The target is a transcription regulator, an AsnC/Lrp ligand binding domain-containing protein.

Target sequence: MILGHRLRLDPAKLGRGLQALLSVQVRPHRRELVGPFVERIRALPESLTVFHLTGPDDYLVHVAVADMTDLQRLVLDEFTSRREVARVETRLIFQQWDCGPMLPPSPTAQTG

Starting antibody Fv, with VH and VL each numbered sequentially: VH: EVQLVESGGGLVKPGGSLRLSCAASGFTFSSYRMSWVRQTPEKRLEWVATILKDGDGTYFPDSVQGRFTISRDNAKNSLYLQMNSLRAEDTAVYYCARLKLFGDDRDDGSWGQGTTVTVSS VL: DIVMTQTPLSLSVTPGQPASISCKSSQSLSQPGLPDLLNWYLQKPGQSPQLLIYLASNRASGVPDRFSGSGSGTDFTLKISRVEAEDVGVYYCLQLHGRSYTFGGGTKVEIK

The predicted pose of the binder on its target:
């Protein structure tokens, strides 16, 4: 099953060589703001992928920026200063490896 | 060159209202959060309000929460502070400011010259 | 709200001698991967406050190198290596952590 085709661009060659994962906790009393928050984050040029998670944090946002100052600006302007955001934890990505193509699970072997 | 020019200060009775304005120039106003800071007659500095660059977020200290509102008009490069239910303790010089948060030169941390608000009978 | 306690309240300094001003916060200003948002200002007589130090230790443009900032977490210090007549005024620290900003109470610096 193929969901589509997209170009995969190297963030470093686009001037965005610094990558991070932002773990975001949304305030429980602000759940009505979650839809607008997610749409805003999805629209950011720095955002590569947004995951909605189980556990103590609600979202994991994969971002790419040019340098540490731009990362700080992104986190402060788009996350920690927003009233729907309770906590943000920034995790820098030192290394990323691509894995092989996704294959279907091996069928159960049948003797027969 | 960055310029921030406050206006609208004056004398007002307790319980009254006043609206301050700040005209901004020399930078891309819509790209920056903006703040109001006041200096009391005792020379204490107090942060009063901040508004995010797109207007979707305002925050205030407890001392003015519910009485003051901050707004901006990015098309007019203007910042506003609406002050209601004024008290004698709100007497101060009010500054329009970009408070420096980042290590690059996109924000220079500039303040205006201030406008005086006096709340007295 | 984070309370900023600034000491001393006043300081009388012989010209050419060093001066040191302390600012202590009621809770840590540290965030993983981000600098401490602590600024220092000088207000000279008859003037608006002017930025001296940002992000705890960086001098603002045009500020002489006799001014230095240090510290992290809850304890911050502004040092003037050789006080000059033009350094007279009131010094303030400002914390910008989160959504509630607080100034220290100020330190008046005078020449003996």
């Amino acid at each position: 099953m193929i969901l589509g085709h997209r170009l995969r661009l190297d963030p470093a060659k686009l001037g965005r060589g610094l990558q991070a994962l932002l773990s975001v906790q949304v305030r429980p009393h602000r759940r009505e703001l979650v839809g607008p928050f997610v749409e805003r984050i999805r629209a950011l040029p720095e955002s590569l992928t947004v995951f909605h998670l189980t556990g103590p944090d609600d979202y994991l946002v994969h971002v790419a920026v040019a340098d540490m100052t731009d990362l700080q600006r992104l986190v402060l302007d788009e996350f920690t200063s927003r009233r729907e955001v309770a906590r943000v934890e920034t995790r820098l990505i030192f290394q990323q490896w691509d894995c092989g193509p996704m294959l279907p699970p091996s069928p159960t072997a049948q003797t027969g | 060159e960055v310029q921030l020019v406050e206006s609208g200060g004056g004398l007002v009775k307790p319980g009254g209202s006043l609206r301050l304005s700040c005209a901004a120039s020399g930078f891309t106003f819509s790209s920056y959060r903006m703040s109001w800071v006041r200096q009391t007659p005792e020379k204490r500095l107090e942060w009063v309000a901040t508004i995010l660059k797109d207007g979707d977020g305002t925050y205030f200290p407890d001392s003015v929460q519910g009485r003051f509102t901050i707004s901006r008009d990015n098309a007019k490069n203007s910042l506003y502070l609406q002050m209601n239910s004024l008290r004698a303790e709100d007497t101060a010089v009010y500054y329009c400011a970009r408070l420096k948060l980042f290590g690059d030169d996109r924000d220079d941390g500039s303040w205006g010259q201030g406008t005086t608000v006096t709340v007295s009978s | 709200d984070i309370v900023m306690t600034q000491t001393p309240l006043s300081l009388s300094v012989t010209p050419g001698q060093p001066a040191s001003i302390s600012c202590k916060s009621s809770q840590s200003l540290s965030q993983p991967g981000l600098p401490d948002l602590l600024n220092w200002y000088l207000q000279k007589p008859g003037q608006s406050p002017q930025l001296l130090i940002y992000l705890a230790s960086n001098r603002a443009s045009g500020v002489p190198d006799r001014f230095s900032g240090s510290g992290s977490g809850t304890d911050f210090t502004l040092k003037i290596s050789r006080v000059e007549a033009e350094d007279v005024g009131v010094y303030y620290c400002l914390q910008l952590h989160g959504r509630s900003y607080t100034f220290g109470g100020g330190t008046k610096v005078e020449i003996k």

All structures and binding effects here are model predictions, not experimental findings.

## Round 1

Summary for VH R33Y+K53R+D56Y: a large predicted setback. In CDR-H1, R33 forms a salt bridge with target D77 and a hydrogen bond to target S81, while K53 and D56 in CDR-H2 only graze the target. Tyrosine cannot replace arginine's charge, a plausible cause, but the variant has no reliable pose in which to examine the edits.

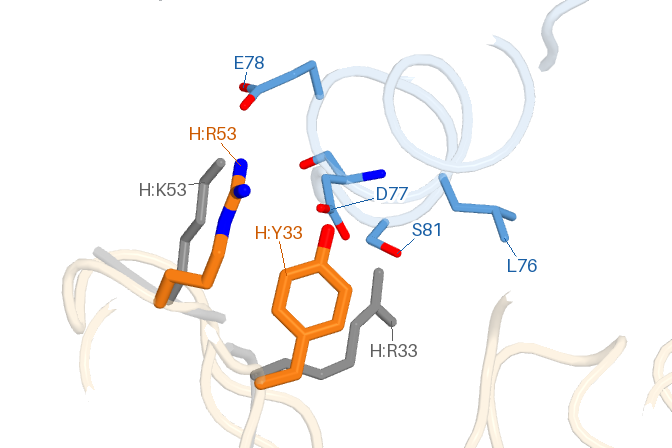
VH R33Y+K53R overlaid on the parent pose near target D77, E78 and S81, with old side chains gray, new ones orange and target residues blue. Dashes in these pictures mark polar contacts in a single prediction; a bond that most other predictions lack is treated as absent in the text.

## Round 2

Against the parent sequence, VH F102I + VL P35L likely loses on binding. F102, in CDR-H3, lies against Q72, R73 and L76 of a target helix, and P35, in CDR-L1, also meets Q72. Losing either the broad aromatic ring or proline's rigidity could matter, though the new contacts are uncertain.

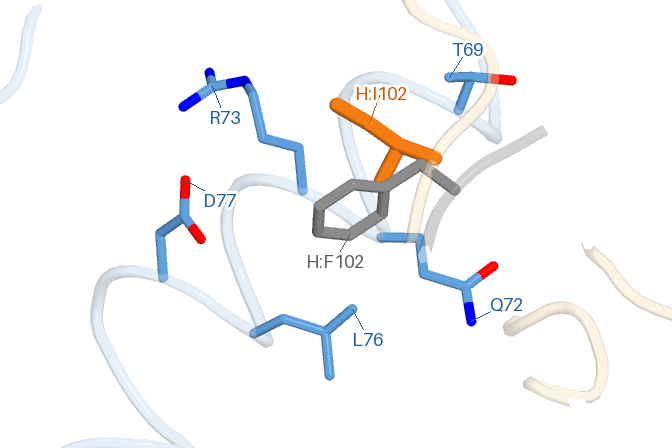
VH F102I beside target Q72, R73 and L76.

## Round 3

VH L52F, applied to this binder, yields a much looser predicted binder. This CDR-H2 leucine nestles against target S81 and R82, where the helix gives way to a loop. Phenylalanine keeps the hydrophobicity but leaves the pose unresolved, suggesting that shape matters here.

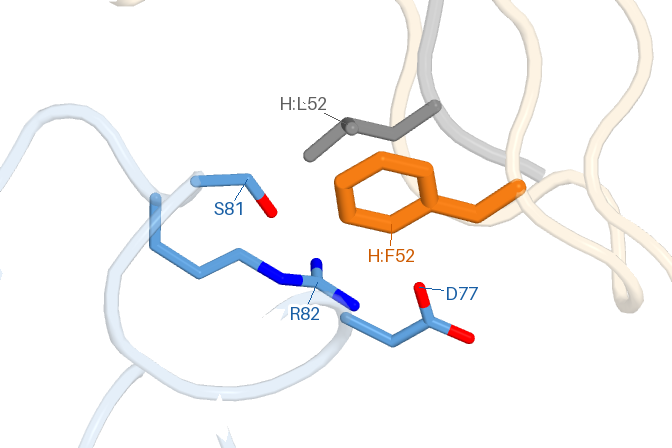
VH L52F near target D77, S81 and R82.

## Round 4

Summary for VH F102D+D104S: a major setback in predicted binding. In CDR-H3, D104 touches target T69 and pairs with target R73, although it sits near the like charge of target D70. Serine would relieve that repulsion but forfeit the salt bridge, while aspartate at 102 would remove the hydrophobic cover over target L76. The model cannot place this variant confidently.

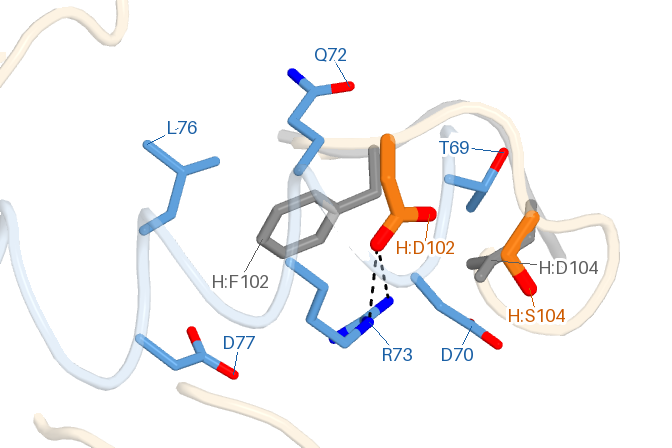
VH F102D+D104S near target T69, D70, R73 and L76.

## Round 5

Against the parent sequence, VH R33L+F102W likely loses heavily on binding. Leucine cannot make R33's polar contacts with target D77 and S81, and tryptophan needs more room on the helix than F102. With no dependable pose, either could be responsible.

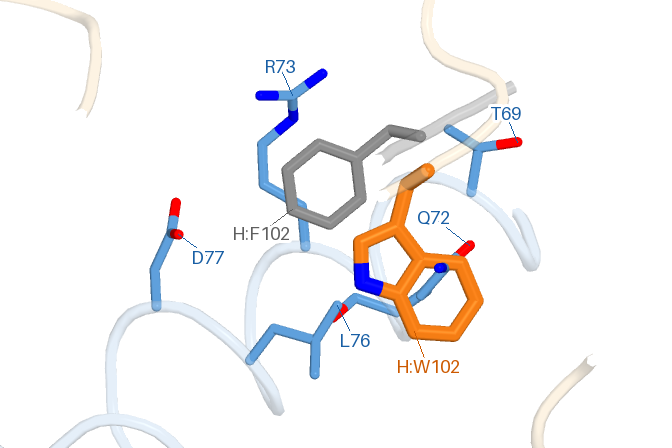
VH F102W overlaid on the parent pose near target Q72, R73 and L76.

## Round 6

VH L52Y+D54Y, applied to this binder, is predicted to bind far more loosely. Both CDR-H2 residues address target R82, L52 by close contact and D54 through a salt bridge. The tyrosines add bulk and remove a complementary charge, which may explain why no convincing complex emerges.

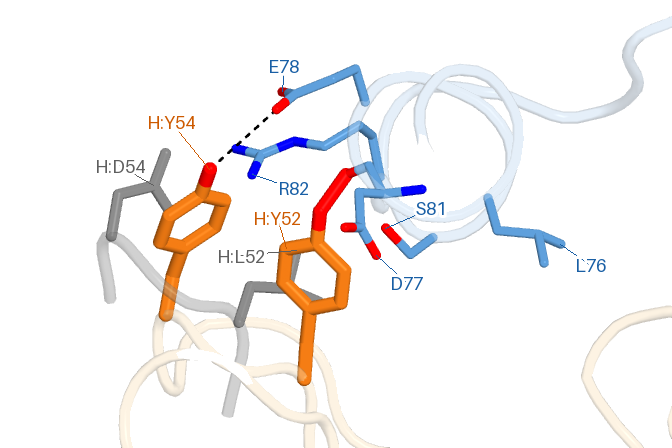
VH L52Y+D54Y near target D77, S81 and R82.

## Round 7

Summary for VH G57P+G103D + VL L34Y: a predicted improvement, and the new parent sequence. In CDR-L1, L34 touches target Q72 and V75. Tyrosine instead spans target M68, L71 and Q72 and reaches T90 on a strand, to which it also hydrogen bonds. A ring with a polar tip seems suited to this mixed surface.

In CDR-H2, P57 meets target S81 and R82, where glycine had no stable contact. CDR-H3 position 103 only brushes target T69, before and after. VH L52 shifts from target R82 toward D77, VH R33 loses its hydrogen bond to S81, and VH D54 loses its salt bridge to R82. The gain belongs to the edits as a set.

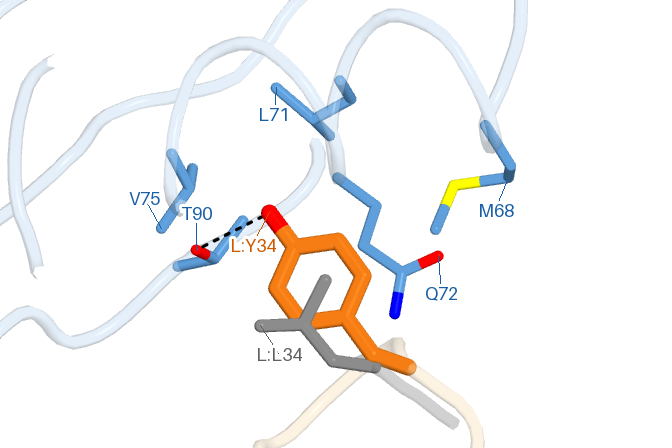
VL L34Y among target M68, L71, Q72, V75 and T90.

## Round 8

Against the parent sequence, VH R33F+Y59L + VL G33P likely loses by a wide margin on binding. VH Y59, in CDR-H2, and VL G33, in CDR-L1, just skim target S81 and M68, respectively. The clearest sacrifice is VH R33's salt bridge to target D77, although proline could also distort CDR-L1. The pose is too uncertain to tell.

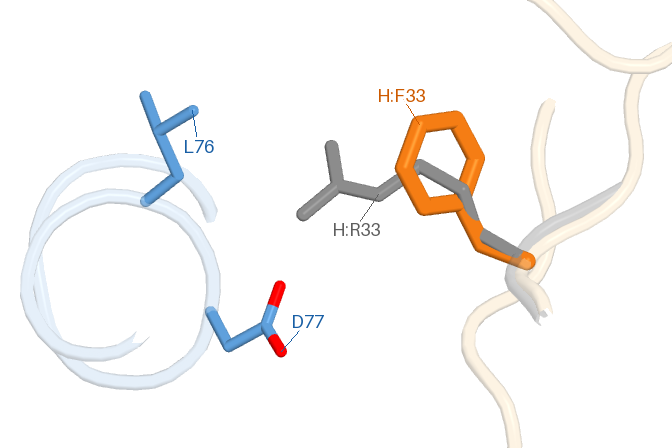
VH R33F overlaid on the parent pose near target L76 and D77.

## Round 9

VH R33S+D56G, applied to this binder, yields a far weaker predicted binder. In the parent sequence, R33 pairs with target D77, and D56 now pairs with target R82. The short, neutral replacements can keep neither salt bridge, a probable reason the binder finds no settled placement.

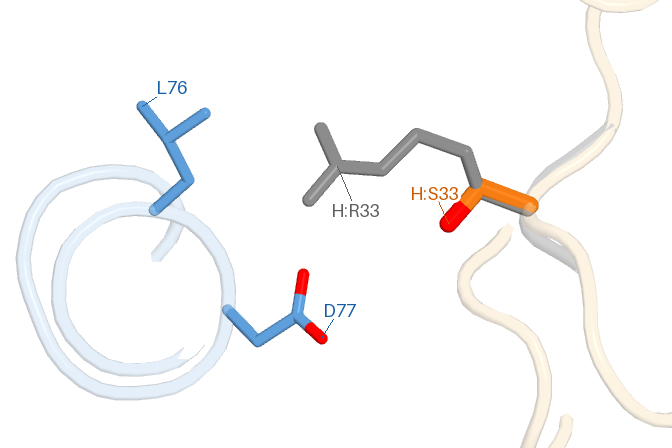
VH R33S overlaid on the parent pose near target L76 and D77.

## Round 10

Summary for VH R33G+D104T + VL Y34S: a severe predicted setback. The VH edits remove the charges that pair with target D77 and R73. Serine keeps a hydroxyl at VL 34 but is probably too short to span target M68 and T90. No trustworthy pose results, and the losses cannot be separated.

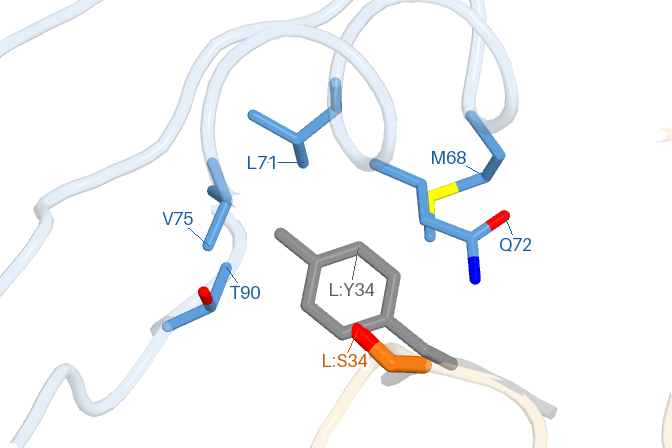
VL Y34S overlaid on the parent pose near target M68, L71, Q72 and T90.

## Round 11

Against the parent sequence, VL R99W likely loses a great deal of binding. This CDR-L3 arginine runs along target S81, R82 and R83 and hydrogen bonds to the S81 backbone. A rigid, uncharged indole may fit that loop less well than a flexible, positive side chain, though its position cannot be predicted with confidence.

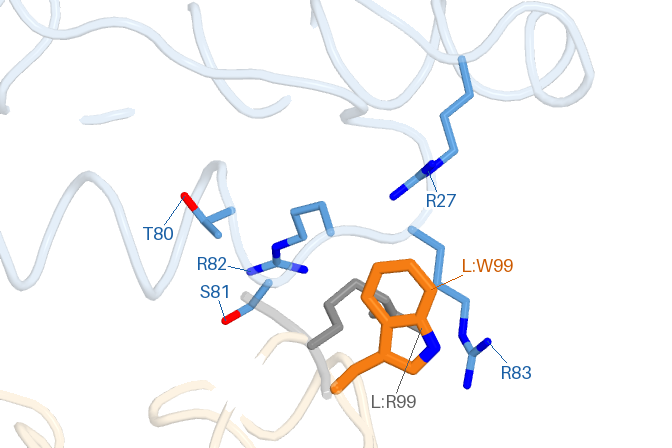
VL R99W near target T80, S81, R82 and R83.

## Round 12

VL L55F, applied to this binder, is expected to bind much more loosely. L55, in CDR-L2, makes only glancing contact with target Q72, and the variant has no reliable pose. The contacts do not explain so large an effect.

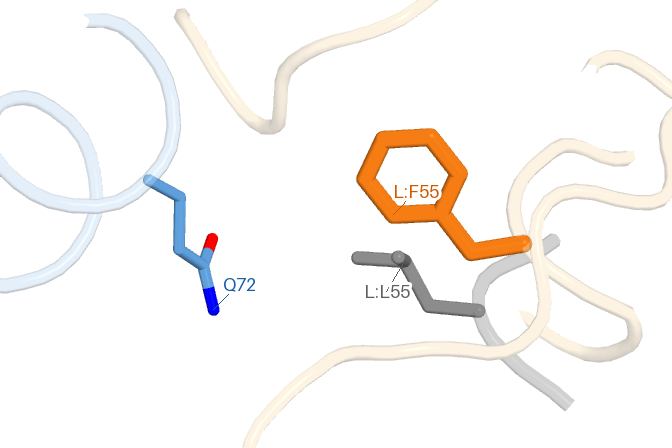
VL L55F beside target Q72.

## Round 13

Summary for VH T58M: a predicted improvement, carried forward into the parent sequence. Threonine at this CDR-H2 position has no lasting target contact, whereas the longer, flexible methionine reaches target S81.

Its VH neighbors adjust too. R33 regains its hydrogen bond to target S81, L52 returns from D77 to R82, and K53 gains a salt bridge with D77, while P57 stops resting against S81 and R82. The benefit may come from this reseating as well as from methionine's own contact.

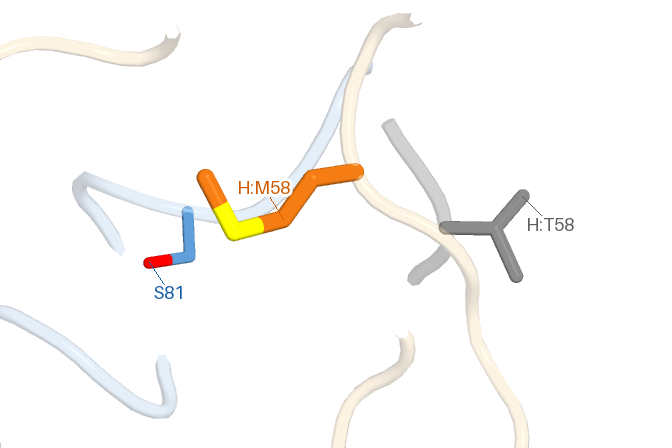
VH T58M beside target S81, with the previous binder overlaid on the new pose.

## Round 14

Against the parent sequence, VH L52Q likely loses substantially on binding. Glutamine leaves leucine's place against target S81 and R82 to hydrogen bond with target D77. Meanwhile VH R33 loses its bond to target S81, and VH Y59 and D104 lose close contact with target R27 and T69, respectively. The new bond apparently cannot repay the lost fit.

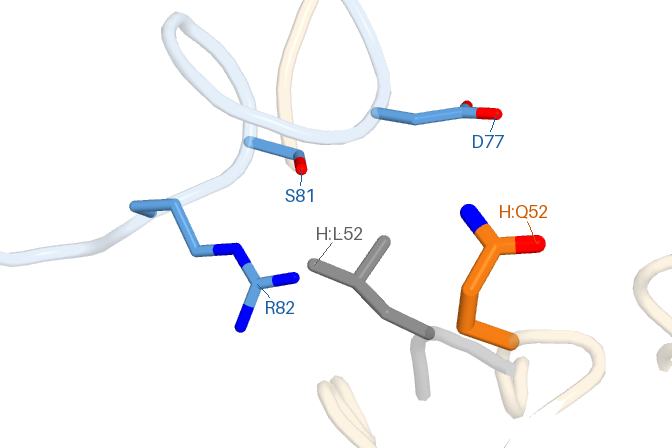
VH L52Q near target D77, S81 and R82.

## Round 15

VH L52N, applied to this binder, yields a much weaker predicted binder. Asparagine trades leucine's snug contact with target S81 and R82 for a hydrogen bond to S81. VH R33 loses its own bond to S81, VH Y59 loosens from target R27, and VL Y34 loses its bond to target T90. With both amides and aromatics faring poorly, this site seems to need leucine's shape and nonpolar character together.

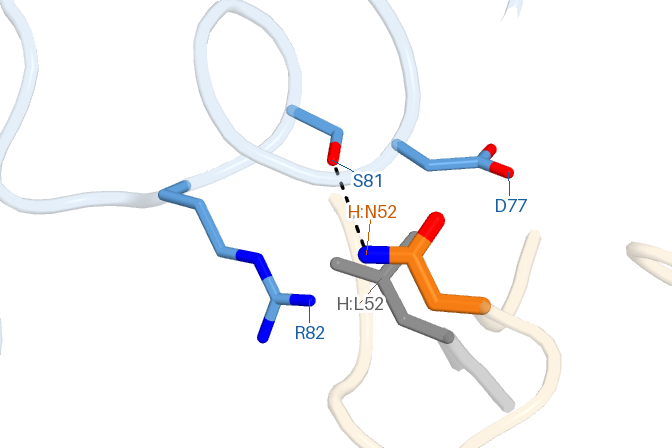
VH L52N near target D77, S81 and R82.

## Round 16

Summary for VH P57V: a large predicted setback. In the parent sequence, P57 makes a backbone hydrogen bond to target R83. Valine touches target R82 instead, VH L52 slips from S81 and R82 toward D77, and VH K53 loses its salt bridge to D77. VL R99 gains contacts with target S81, but these seem not to compensate. Proline probably holds CDR-H2 in a useful conformation.

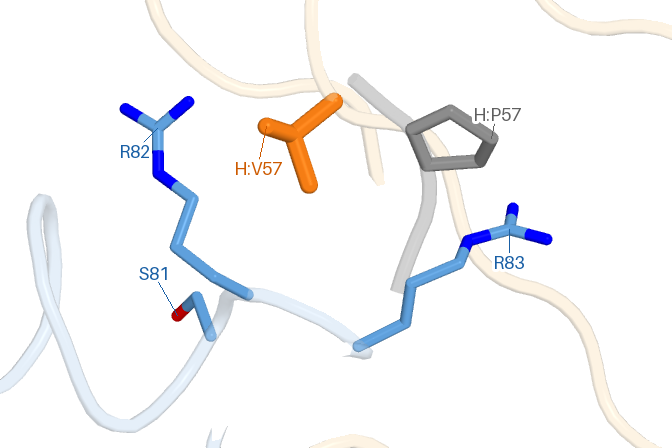
VH P57V near target S81, R82 and R83.

## Round 17

Against the parent sequence, VH Y59D + VL R99K likely wins on binding, and both edits are kept. Here VL R99 lies against target R27, an awkward meeting of positive charges. Lysine instead hydrogen bonds to the backbone of target T80, R82 and V85, where carbonyl oxygens would suit its compact ammonium group.

VH Y59 has close contacts and hydrogen bonds with target R27 and R83, whereas aspartate only grazes R83. Salt bridges from VH K53 to target D77 and VH D105 to target R73 also disappear. Lysine's new bonds are an appealing explanation, but neither edit is tested alone.

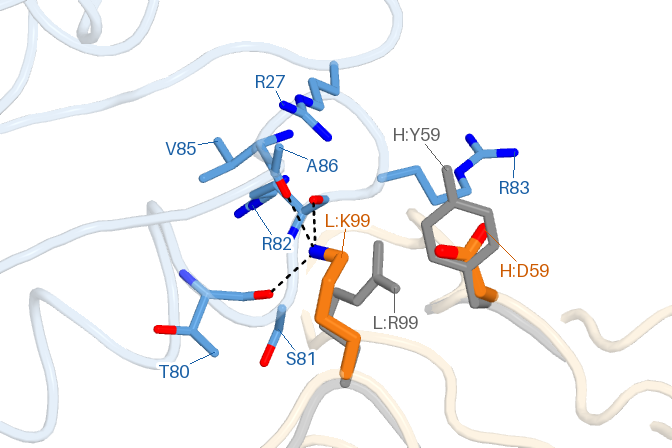
VL R99K + VH Y59D near target R27, T80, R82, R83 and V85.

## What the predictions favor

The best design carries VH G57P+T58M+Y59D+G103D + VL L34Y+R99K. It has a confidently modelled interface and is predicted to bind far better than the starting Fv.

Final sequence: VH: EVQLVESGGGLVKPGGSLRLSCAASGFTFSSYRMSWVRQTPEKRLEWVATILKDGDPMDFPDSVQGRFTISRDNAKNSLYLQMNSLRAEDTAVYYCARLKLFDDDRDDGSWGQGTTVTVSS VL: DIVMTQTPLSLSVTPGQPASISCKSSQSLSQPGYPDLLNWYLQKPGQSPQLLIYLASNRASGVPDRFSGSGSGTDFTLKISRVEAEDVGVYYCLQLHGKSYTFGGGTKVEIK

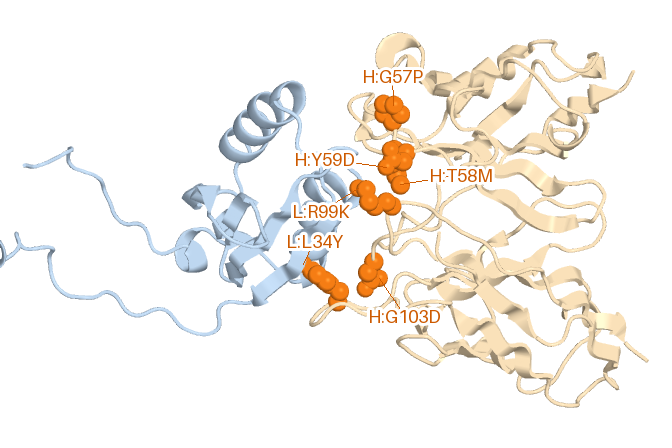
The whole final complex, with the target pale blue, the binder pale orange and side chains that differ from the start as orange spheres.

Along the target helix from M68 to S81, the predictions favor broad, mostly nonpolar coverage. VL Y34 spans M68, L71 and Q72 and bonds to T90, VL P35 meets Q72, VL L37 touches L76, and VH F102 covers Q72, R73 and L76. At the helix's end, they favor leucine at VH 52 and methionine at VH 58, both against S81.

The polar surface calls for matched partners: arginine at VH 33 for target D77 and S81, aspartates at VH 54 and 56 for R82 (D56 also reaching R83), proline at VH 57 beside R83, and lysine at VL 99 for the backbone of T80, R82 and V85. Every variant replacing VH R33 or F102 fares worse, though always with other edits present.

The clearest things to avoid come from single edits: added aromatic bulk at VH 52, VL 55 or VL 99, polar amides at VH 52, and valine in place of VH P57.